The target was a penicillinase repressor from Planctomycetota.

Target sequence: MRSDLSRRERQIMEVIYQLGEPTANEIVAAMPDPLANATVRTQLRTLESKGVVKHRREGKQFVYFPAVPRKNAAVKAFRKVLEIFFGGSVEDALATHLADPKTKLSDDQVKRLRQLLKEHQTRGGK

Starting antibody Fv, with VH and VL each numbered sequentially: VH: EVQLEESGGGLVTPGGSLRLSCAASGYEFSDFHMSWVRQTPEKRLEWVAFINYSGSKKSYPDTVKGRFTISRDDAKNTLYLQMSSLQSEDTAMYYCTRNIRRVIDYWGRGTTLTVSS VL: QAVVTQESALTTSPGETVTLTCRSSTGAVTDGNYPNWVQEKPDHLFTGLIGATSLRFAGVPVRFSGSLIGGKAALTITGAQTEDEAIYFCALNSNYRWVFGGGTKLTVL

Computed backbone of the complex, before any changes:
């Protein structure tokens, strides 16, 4: 189902994720590079035919939203990074990130990470 | 090319009423949400009203709820803010803004409201 | 009531990279707060820069970028220029209600 998206298609999808169900004109207004309205509408039809975007009517306009919820798309992207670069190993990916001297975790972030790991352990023990 | 031009500000005594107008041009007014934002004499920005593109949804902070009403006339490309029961704390420069959903991208030049006895 | 906090003032030099931050009293800032950055120049000239964390509006120079860093929204100016001297406000949205920060005065010397 998921095919490779062009650079332009990826830009449009990022705008849709960021704005949360924009109209076509709102997408045009938010694009990083100028695009004609007709070009954006053509790209939206292509994205719909690829099953990546859906629309619904809101008043007299269509609003556009991802066919896959943003959370699910993010999980898929993360798993792909793990597969390509880390052999599917989340601990290797985390170790690499933490070893980077530019990485700084606040005390609150460390606390939340420990809590998440603990919650995962108890979920697995049930 | 997007232009937002506010008008209708002035001097009002406490308890008075005033309507601000904002003429919009350079875009399809009926496709976008709009807001009013004010800057107080202390230079703080405060959001005061929101209206969606169809006019079916409006929101206000508690500080102005019940006293301010946002409305739009798409045939005239005009946004309004009807203000009543004005208080000295309402003294500010009032800006018309365009929204792209939940974010603000264009600002007008502002119109001044002064509430004093 | 949410309070949005920014640095009151920052100083940088032409060509330097500077980062302004925007913090919420209610917790970490996320994409769900739709962080929104606006620039104020004399005489009451407001220009929208960034919305929804990192979405640069049309006509905004590429040296302006937005992100989330350490539970705060961040505006980064990469290669600051003298014309970037201004006051920068952030706004956070929750359920179509906005709260602005107090603004950061950026001086470019």
């Amino acid at each position: 189902m998921r095919s490779d998206l062009s650079r332009r298609e990826r830009q449009i999808m990022e705008v849709i994720y960021q704005l949360g169900e924009p109209t076509a004109n709102e997408i045009v207004a938010a694009m990083p590079d100028p695009l004609a309205n007709a070009t954006v509408r053509t790209q939206l039809r292509t994205l719909e035919s690829k099953g990546v975007v859906k629309h619904r009517r809101e008043g007299k306009q269509f609003v556009y939203f991802p066919a896959v919820p943003r959370k699910n798309a993010a999980v898929k992207a993360f798993r792909k990074v793990l597969e390509i670069f880390f052999g599917g190993s989340v601990e290797d990916a985390l170790a690499t990130h933490l070893a980077d001297p530019k990485t700084k975790l606040s005390d609150d972030q460390v606390k939340r990470l420990r809590q998440l790991l603990k919650e995962h352990q108890t979920r697995g023990g049930k | 090319e997007v232009q937002l031009e506010e008008s209708g500000g002035g001097l009002v005594t406490p308890g008075g009423s005033l309507r601000l107008s904002c003429a919009a041009s350079g875009y399809e007014f009926s496709d976008f949400h709009m807001s009013w934002v004010r800057q107080t004499p202390e230079k703080r920005l405060e959001w005061v009203a929101f209206i969606n593109y169809s006019g079916s949804k409006k929101s206000y902070p508690d500080t102005v709820k019940g006293r301010f009403t946002i409305s739009r006339d798409d045939a005239k490309n005009t946004l309004y803010l009807q203000m009543s029961s004005l208080q000295s704390e309402d003294t500010a420069m009032y800006y018309c803004t365009r929204n792209i959903r939940r974010v603000i991208d264009y600002w007008g030049r502002g119109t001044t409201l002064t509430v004093s006895s | 009531q949410a309070v949005v906090t920014q640095e009151s003032a920052l100083t940088t030099s032409p060509g330097e990279t500077v980062t302004l931050t925007c913090r919420s009293s209610t917790g970490a800032v996320t994409d769900g707060n739709y962080p929104n950055w606006v620039q104020e120049k004399p005489d009451h000239l407001f220009t929208g820069l960034i919305g929804a964390t990192s979405l640069r509006f049309a006509g905004v120079p590429v040296r302006f970028s937005g992100s989330l860093i350490g539970g705060k929204a961040a505006l980064t100016i990469t290669g600051a220029q003298t014309e970037d001297e201004a006051i920068y406000f952030c706004a956070l949205n929750s359920n179509y209600r906005w709260v602005f920060g107090g603004g950061t005065k950026l001086t470019v010397l």

All structures and binding outcomes here came from prediction, and none was measured.

## Mutant 1

Where VH Arg101Tyr/VL Leu55Ala was made, in CDR-H3 and CDR-L2, predicted affinity slipped. The pair removed a positive charge and shortened a hydrophobic side chain, but neither design docked reliably, so contacts could not explain the drop.

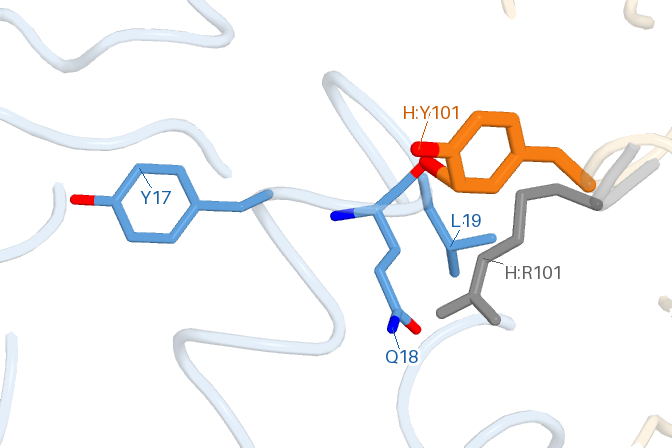
VH Arg101Tyr near target Tyr17, Gln18 and Leu19, with the old binder laid onto the new pose (old side chain gray, new one orange, target residues blue). Here and below, any dashes link polar atoms that lie close in one sampled model; some don't hold up in repeat predictions, and the text doesn't count them.

## Mutant 2

Effect on affinity, VL Tyr34Thr: essentially none expected. Exchanging this CDR-L1 ring for a small polar side chain left the binding mode unresolved, and the starting design remained the incumbent.

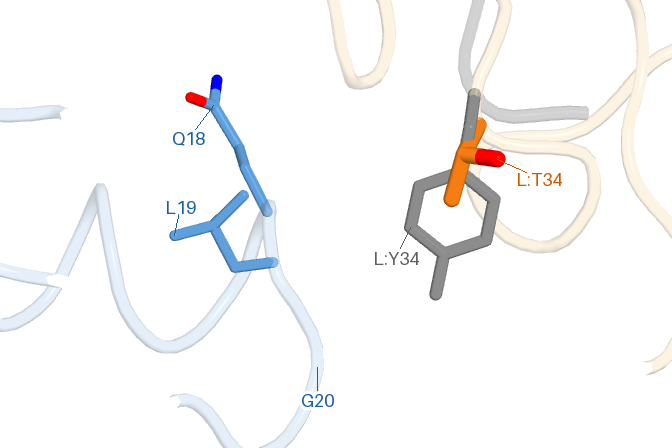
VL Tyr34Thr with target Gln18, Leu19 and Gly20.

## Mutant 3

VL Tyr34Trp vs. the incumbent: predicted weaker. Extra bulk seemed less welcome here than a smaller residue, though there was no dependable pose to show why.

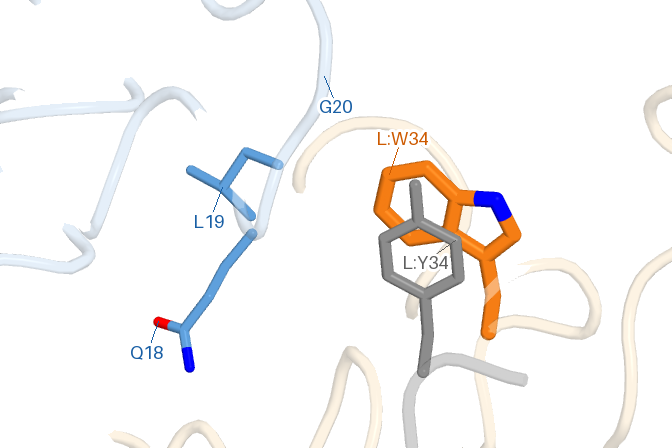
VL Tyr34Trp with target Gln18, Leu19 and Gly20.

## Mutant 4

Introducing VH Tyr53Arg/Val103Met left the modelled affinity about unchanged. Neither the added charge in CDR-H2 nor the longer CDR-H3 side chain had contacts that could be trusted, and the pair was not kept.

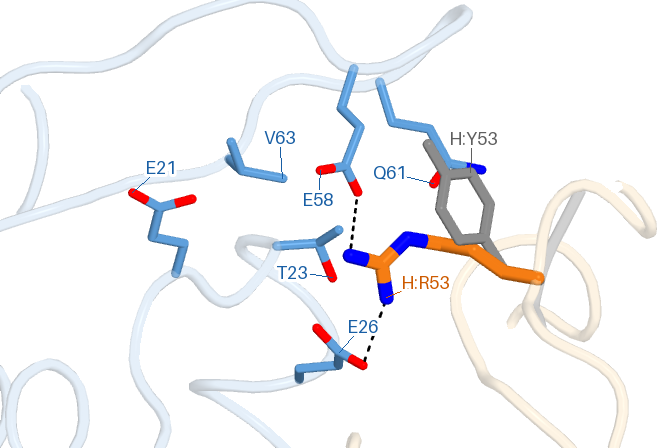
VH Tyr53Arg near target Thr23, Glu58 and Gln61, with the old binder laid onto the new pose.

## Mutant 5

With VH Ser54Glu present, the binder's hold on the target was predicted to tighten greatly. A well-defined pose emerged, in which this CDR-H2 glutamate rested against target Gly59 and hydrogen-bonded to the backbone of Gly59 and Lys60. A carboxylate is a good acceptor for backbone NH groups and reaches farther than serine, so it plausibly anchored the binder on this target loop. The mutant became the incumbent.

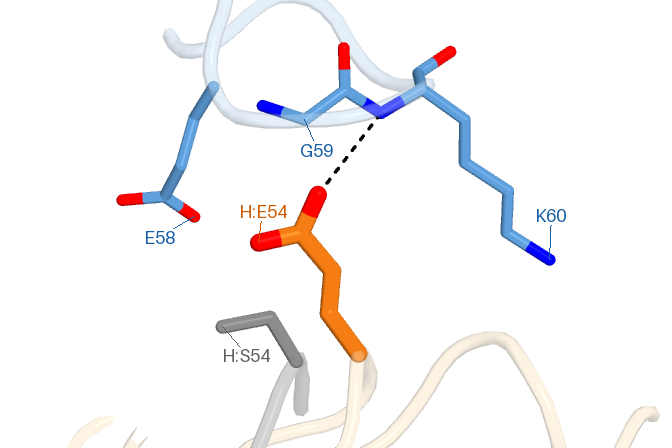
VH Ser54Glu with target Glu58, Gly59 and Lys60.

## Mutant 6

The VH Arg101Tyr mutant was computed to bind far more weakly than the incumbent. Arginine had lain against target Pro22 and Glu26 and formed salt bridges with Glu26 and Glu58. Tyrosine instead contacted target Leu19 and Glu21, and its backbone hydrogen-bonded to Glu26. VH Tyr53 also lost its hydrogen bond to target Glu58, while VL Tyr34 gained one to the backbone of target Leu19. A neutral ring was apparently a poor replacement for a positive charge between acidic residues.

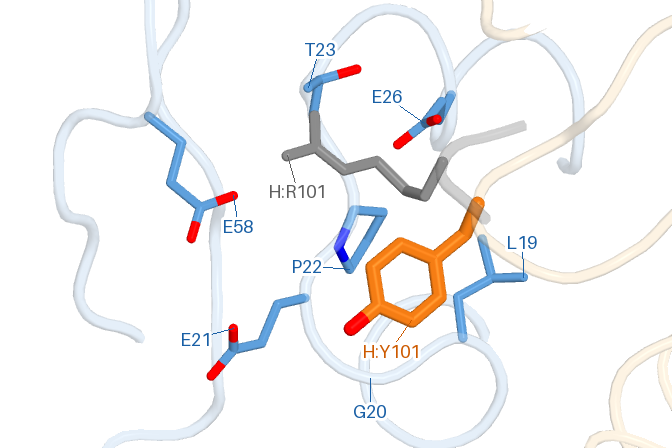
VH Arg101Tyr with target Leu19, Glu21, Pro22, Glu26 and Glu58.

## Mutant 7

Where VL Ala52Val was made, predicted affinity fell steeply. This CDR-L2 alanine had sat against Gln18 on a target helix, and with valine the complex could no longer be placed with confidence. The branched side chain may have been too large for so close an approach.

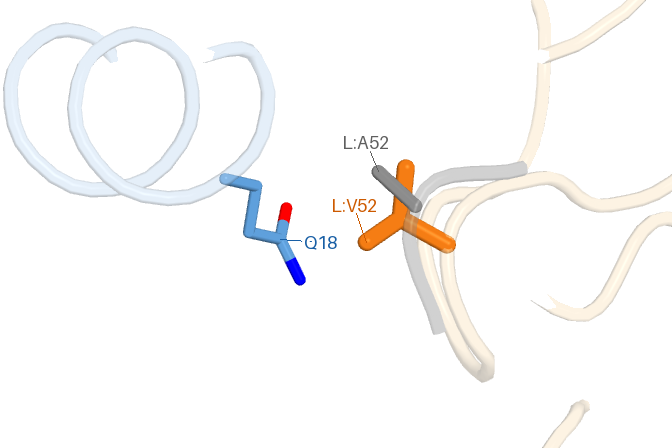
VL Ala52Val with target Gln18.

## Mutant 8

Expected effect on affinity, VH Asp31Gly: beneficial. The CDR-H1 aspartate had leaned on target Asn25 and hydrogen-bonded to Asn25 and Gln61, whereas glycine only grazed Asn25, Glu26 and Gln61. Lost bonds did not explain a gain. Removing a negative charge near target Glu26, or freeing the loop backbone, may have outweighed them. This mutant became the incumbent, retaining VH Glu54.

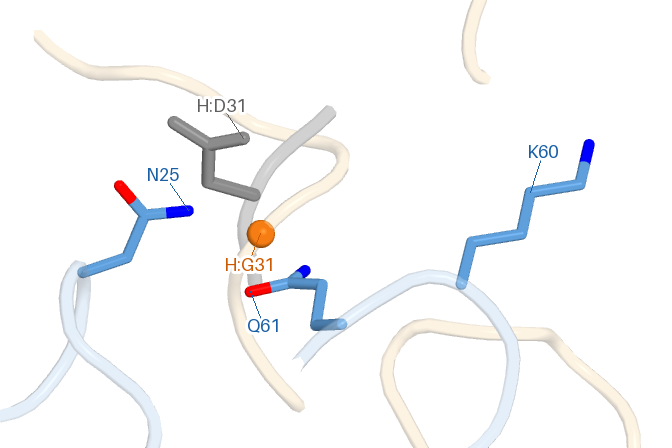
VH Asp31Gly with target Asn25, Lys60 and Gln61.

## Mutant 9

VL Ala52Asn vs. the incumbent: predicted much weaker. Asparagine replaced alanine's snug contact with target Gln18 by a hydrogen bond to that residue's backbone. Nearby, VL Leu55 gained contact with target Gln18 and lost target Ala30. With a polar and a nonpolar enlargement both faring badly, limited room at VL 52 was the simplest inference.

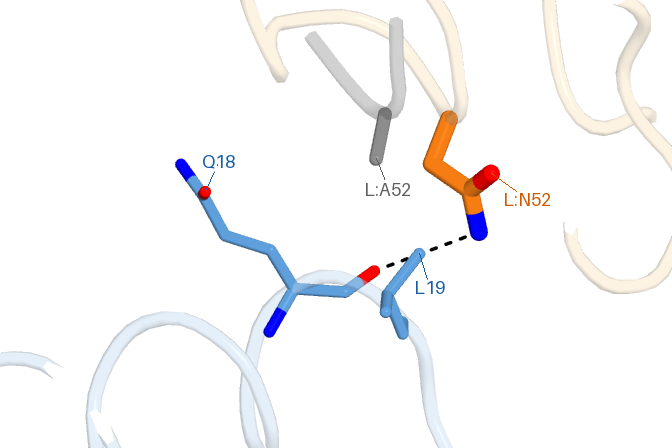
VL Ala52Asn with target Gln18 and Leu19.

## Mutant 10

Introducing VH Phe32Trp/Arg101Lys sharply decreased the modelled affinity. In CDR-H1, tryptophan covered target Asn25, Glu26 and Ala29, just as phenylalanine had. Lysine preserved arginine's packing and its salt bridge to target Glu26 and added a hydrogen bond to the Glu21 backbone, but the salt bridge to Glu58 disappeared. VH Tyr53 also lost its packing on target Thr23 and Glu58 and a hydrogen bond to Glu58.

Lysine's compact amine may not have spanned the glutamates as arginine's broad guanidinium did, although the larger ring at VH 32 could also have been responsible.

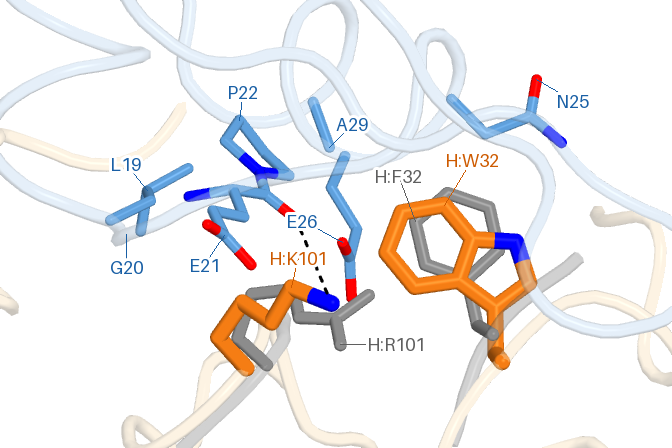
VH Phe32Trp/Arg101Lys with target Leu19, Pro22, Asn25, Glu26 and Ala29.

## Mutant 11

With VH Arg101Val present, the binder's hold was predicted to loosen drastically. Arginine had stretched across target Leu19, Pro22 and Glu26 while pairing with Glu26 and Glu58. Valine offered neither that reach nor the charge, which probably explained why no reliable pose remained.

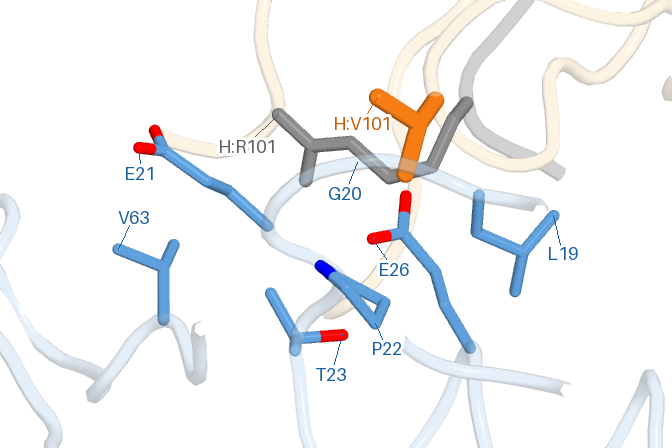
VH Arg101Val with target Leu19, Pro22 and Glu26.

## Mutant 12

The VH Phe32Tyr/VL Leu55Ser mutant had far weaker computed binding than the incumbent. The phenylalanine had covered target Asn25, Glu26 and Ala29, and the leucine had met target Leu19 and Ala30. Making both side chains more polar left the docking uncertain. Weakened hydrophobic contact with the target helices was a plausible cause, but this mutant could not separate the two mutations.

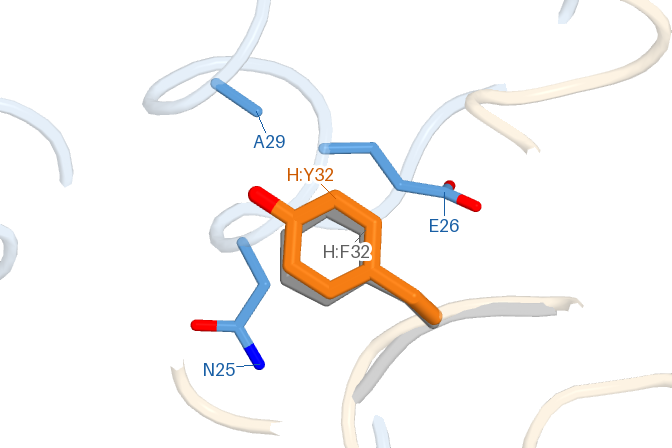
VH Phe32Tyr with target Asn25, Glu26 and Ala29, the mutant laid onto the earlier design's pose.

## Mutant 13

Where VH Tyr53Phe was made, predicted affinity declined. The ring still lay against target Glu58 and Gln61, but contact with Thr23 was gone, as were the hydrogen bonds to the side chain and backbone of Glu58. Since only a hydroxyl had been removed, that group appeared to help secure CDR-H2 to the target strand.

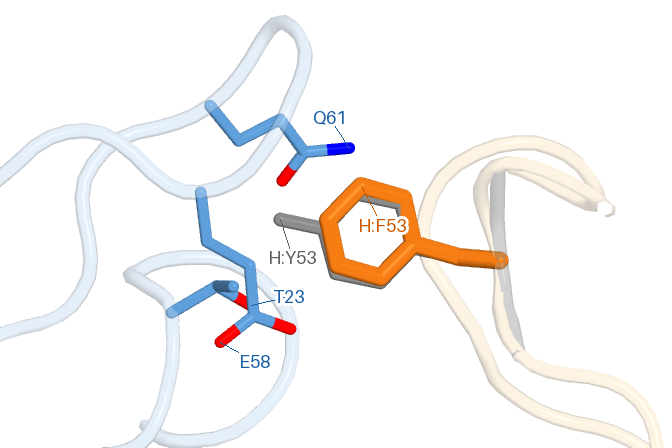
VH Tyr53Phe with target Thr23, Glu58 and Gln61, the old binder laid onto the new pose.

## Mutant 14

Expected effect on affinity, VH Phe32Tyr alone: strongly detrimental. Tyrosine kept the contacts with target Asn25, Glu26 and Ala29 and added a hydrogen bond to the Asn25 backbone, so the contacts did not account for the loss. Burying the hydroxyl or making room for it may have cost more than the bond returned. This mutation could by itself have explained the drop in mutant 12.

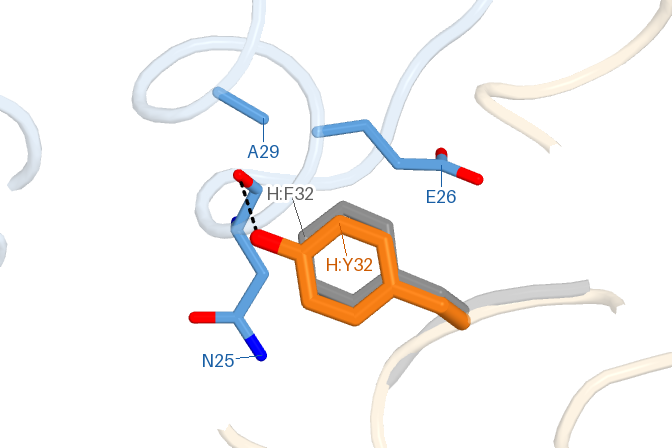
VH Phe32Tyr with target Asn25, Glu26 and Ala29.

## Mutant 15

VH Ile100Leu/VL Trp98Tyr vs. the incumbent: predicted stronger. In CDR-H3, leucine kept isoleucine's contacts with target Leu19 and Glu26 but met Ala30 instead of Ala29. Neither residue at VL 98, in CDR-L3, touched the target consistently. VL Leu55 gained contact with target Gln18, though it had also done so in several weaker mutants.

Leucine's different branching may have fitted the helical surface better, but an indirect effect of VL Tyr98 could not be excluded. Both mutations were carried into the new incumbent.

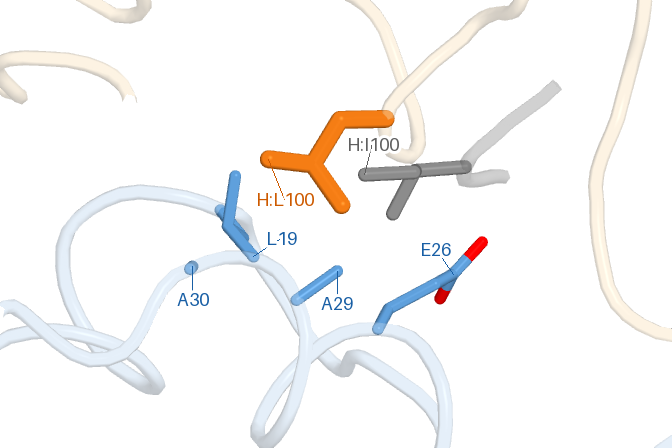
VH Ile100Leu with target Leu19, Glu26, Ala29 and Ala30.

## Mutant 16

Introducing VH Phe32Tyr/Tyr53Ser decreased the modelled affinity. The ring at VH 32 kept target Glu26 but lost Asn25 and Ala29. Serine only brushed target Glu58, giving up tyrosine's hydrogen bonds there and its contacts with Thr23 and Gln61. VH Glu54 also lost its bond to the target Lys60 backbone, and VH Leu100 lost target Ala30.

New hydrogen bonds from VH Glu28 to target Asn25 and from the VH Gly31 backbone to target Gln61 apparently did not compensate. Either mutation could have contributed, and the incumbent stood.

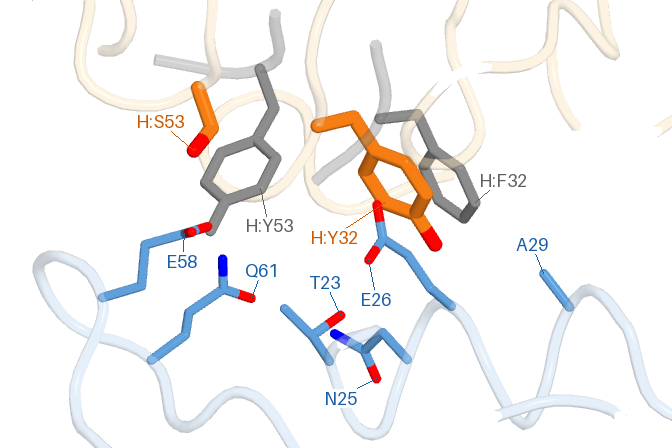
VH Phe32Tyr/Tyr53Ser with target Thr23, Asn25, Glu26, Ala29, Glu58 and Gln61.

## Final design

The best design was mutant 15, carrying VH Asp31Gly/Ser54Glu/Ile100Leu and VL Trp98Tyr. It had a confidently modelled interface and was predicted to bind far better than the start.

Final sequence: VH: EVQLEESGGGLVTPGGSLRLSCAASGYEFSGFHMSWVRQTPEKRLEWVAFINYEGSKKSYPDTVKGRFTISRDDAKNTLYLQMSSLQSEDTAMYYCTRNLRRVIDYWGRGTTLTVSS VL: QAVVTQESALTTSPGETVTLTCRSSTGAVTDGNYPNWVQEKPDHLFTGLIGATSLRFAGVPVRFSGSLIGGKAALTITGAQTEDEAIYFCALNSNYRYVFGGGTKLTVL

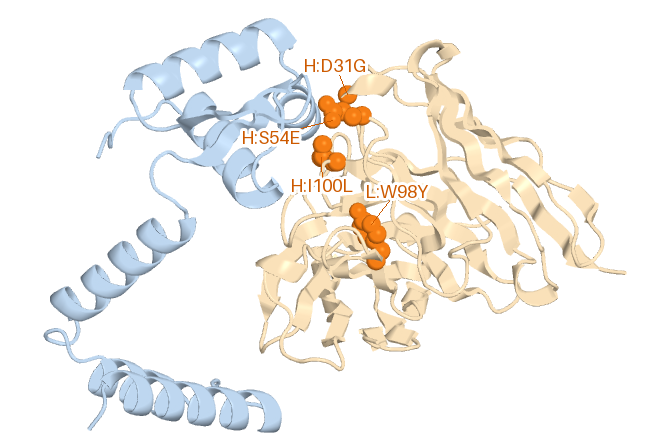
The final complex, with the target pale blue, the binder pale orange and side chains that differ from the start as orange spheres.

## What the target wanted

Around the target's strands and their connecting loop, the predictions favored precisely placed polar groups. These were glutamate at VH 54 for the Gly59–Lys60 backbone, tyrosine at VH 53 with its hydroxyl for Glu58, and arginine at VH 101 spanning Glu26 and Glu58. VH Arg102, which was never varied, hydrogen-bonded to the backbone of target Leu19 and Gly20.

On the target helices, they favored closely fitting nonpolar side chains: phenylalanine at VH 32 over Asn25, Glu26 and Ala29, and alanine at VL 52 against Gln18, which also hydrogen-bonded to VL Ser54. Leucines at VH 100 and VL 55 covered target Leu19 and Ala30, although neither position was tested alone. Glycine was preferred to aspartate at VH 31.

The predictions disfavored enlarging VL 52, adding a hydroxyl at VH 32, removing the one at VH 53 and replacing VH Arg101. An extra hydrogen bond was no guarantee of better predicted binding, as mutants 9 and 14 each gained one and fared far worse.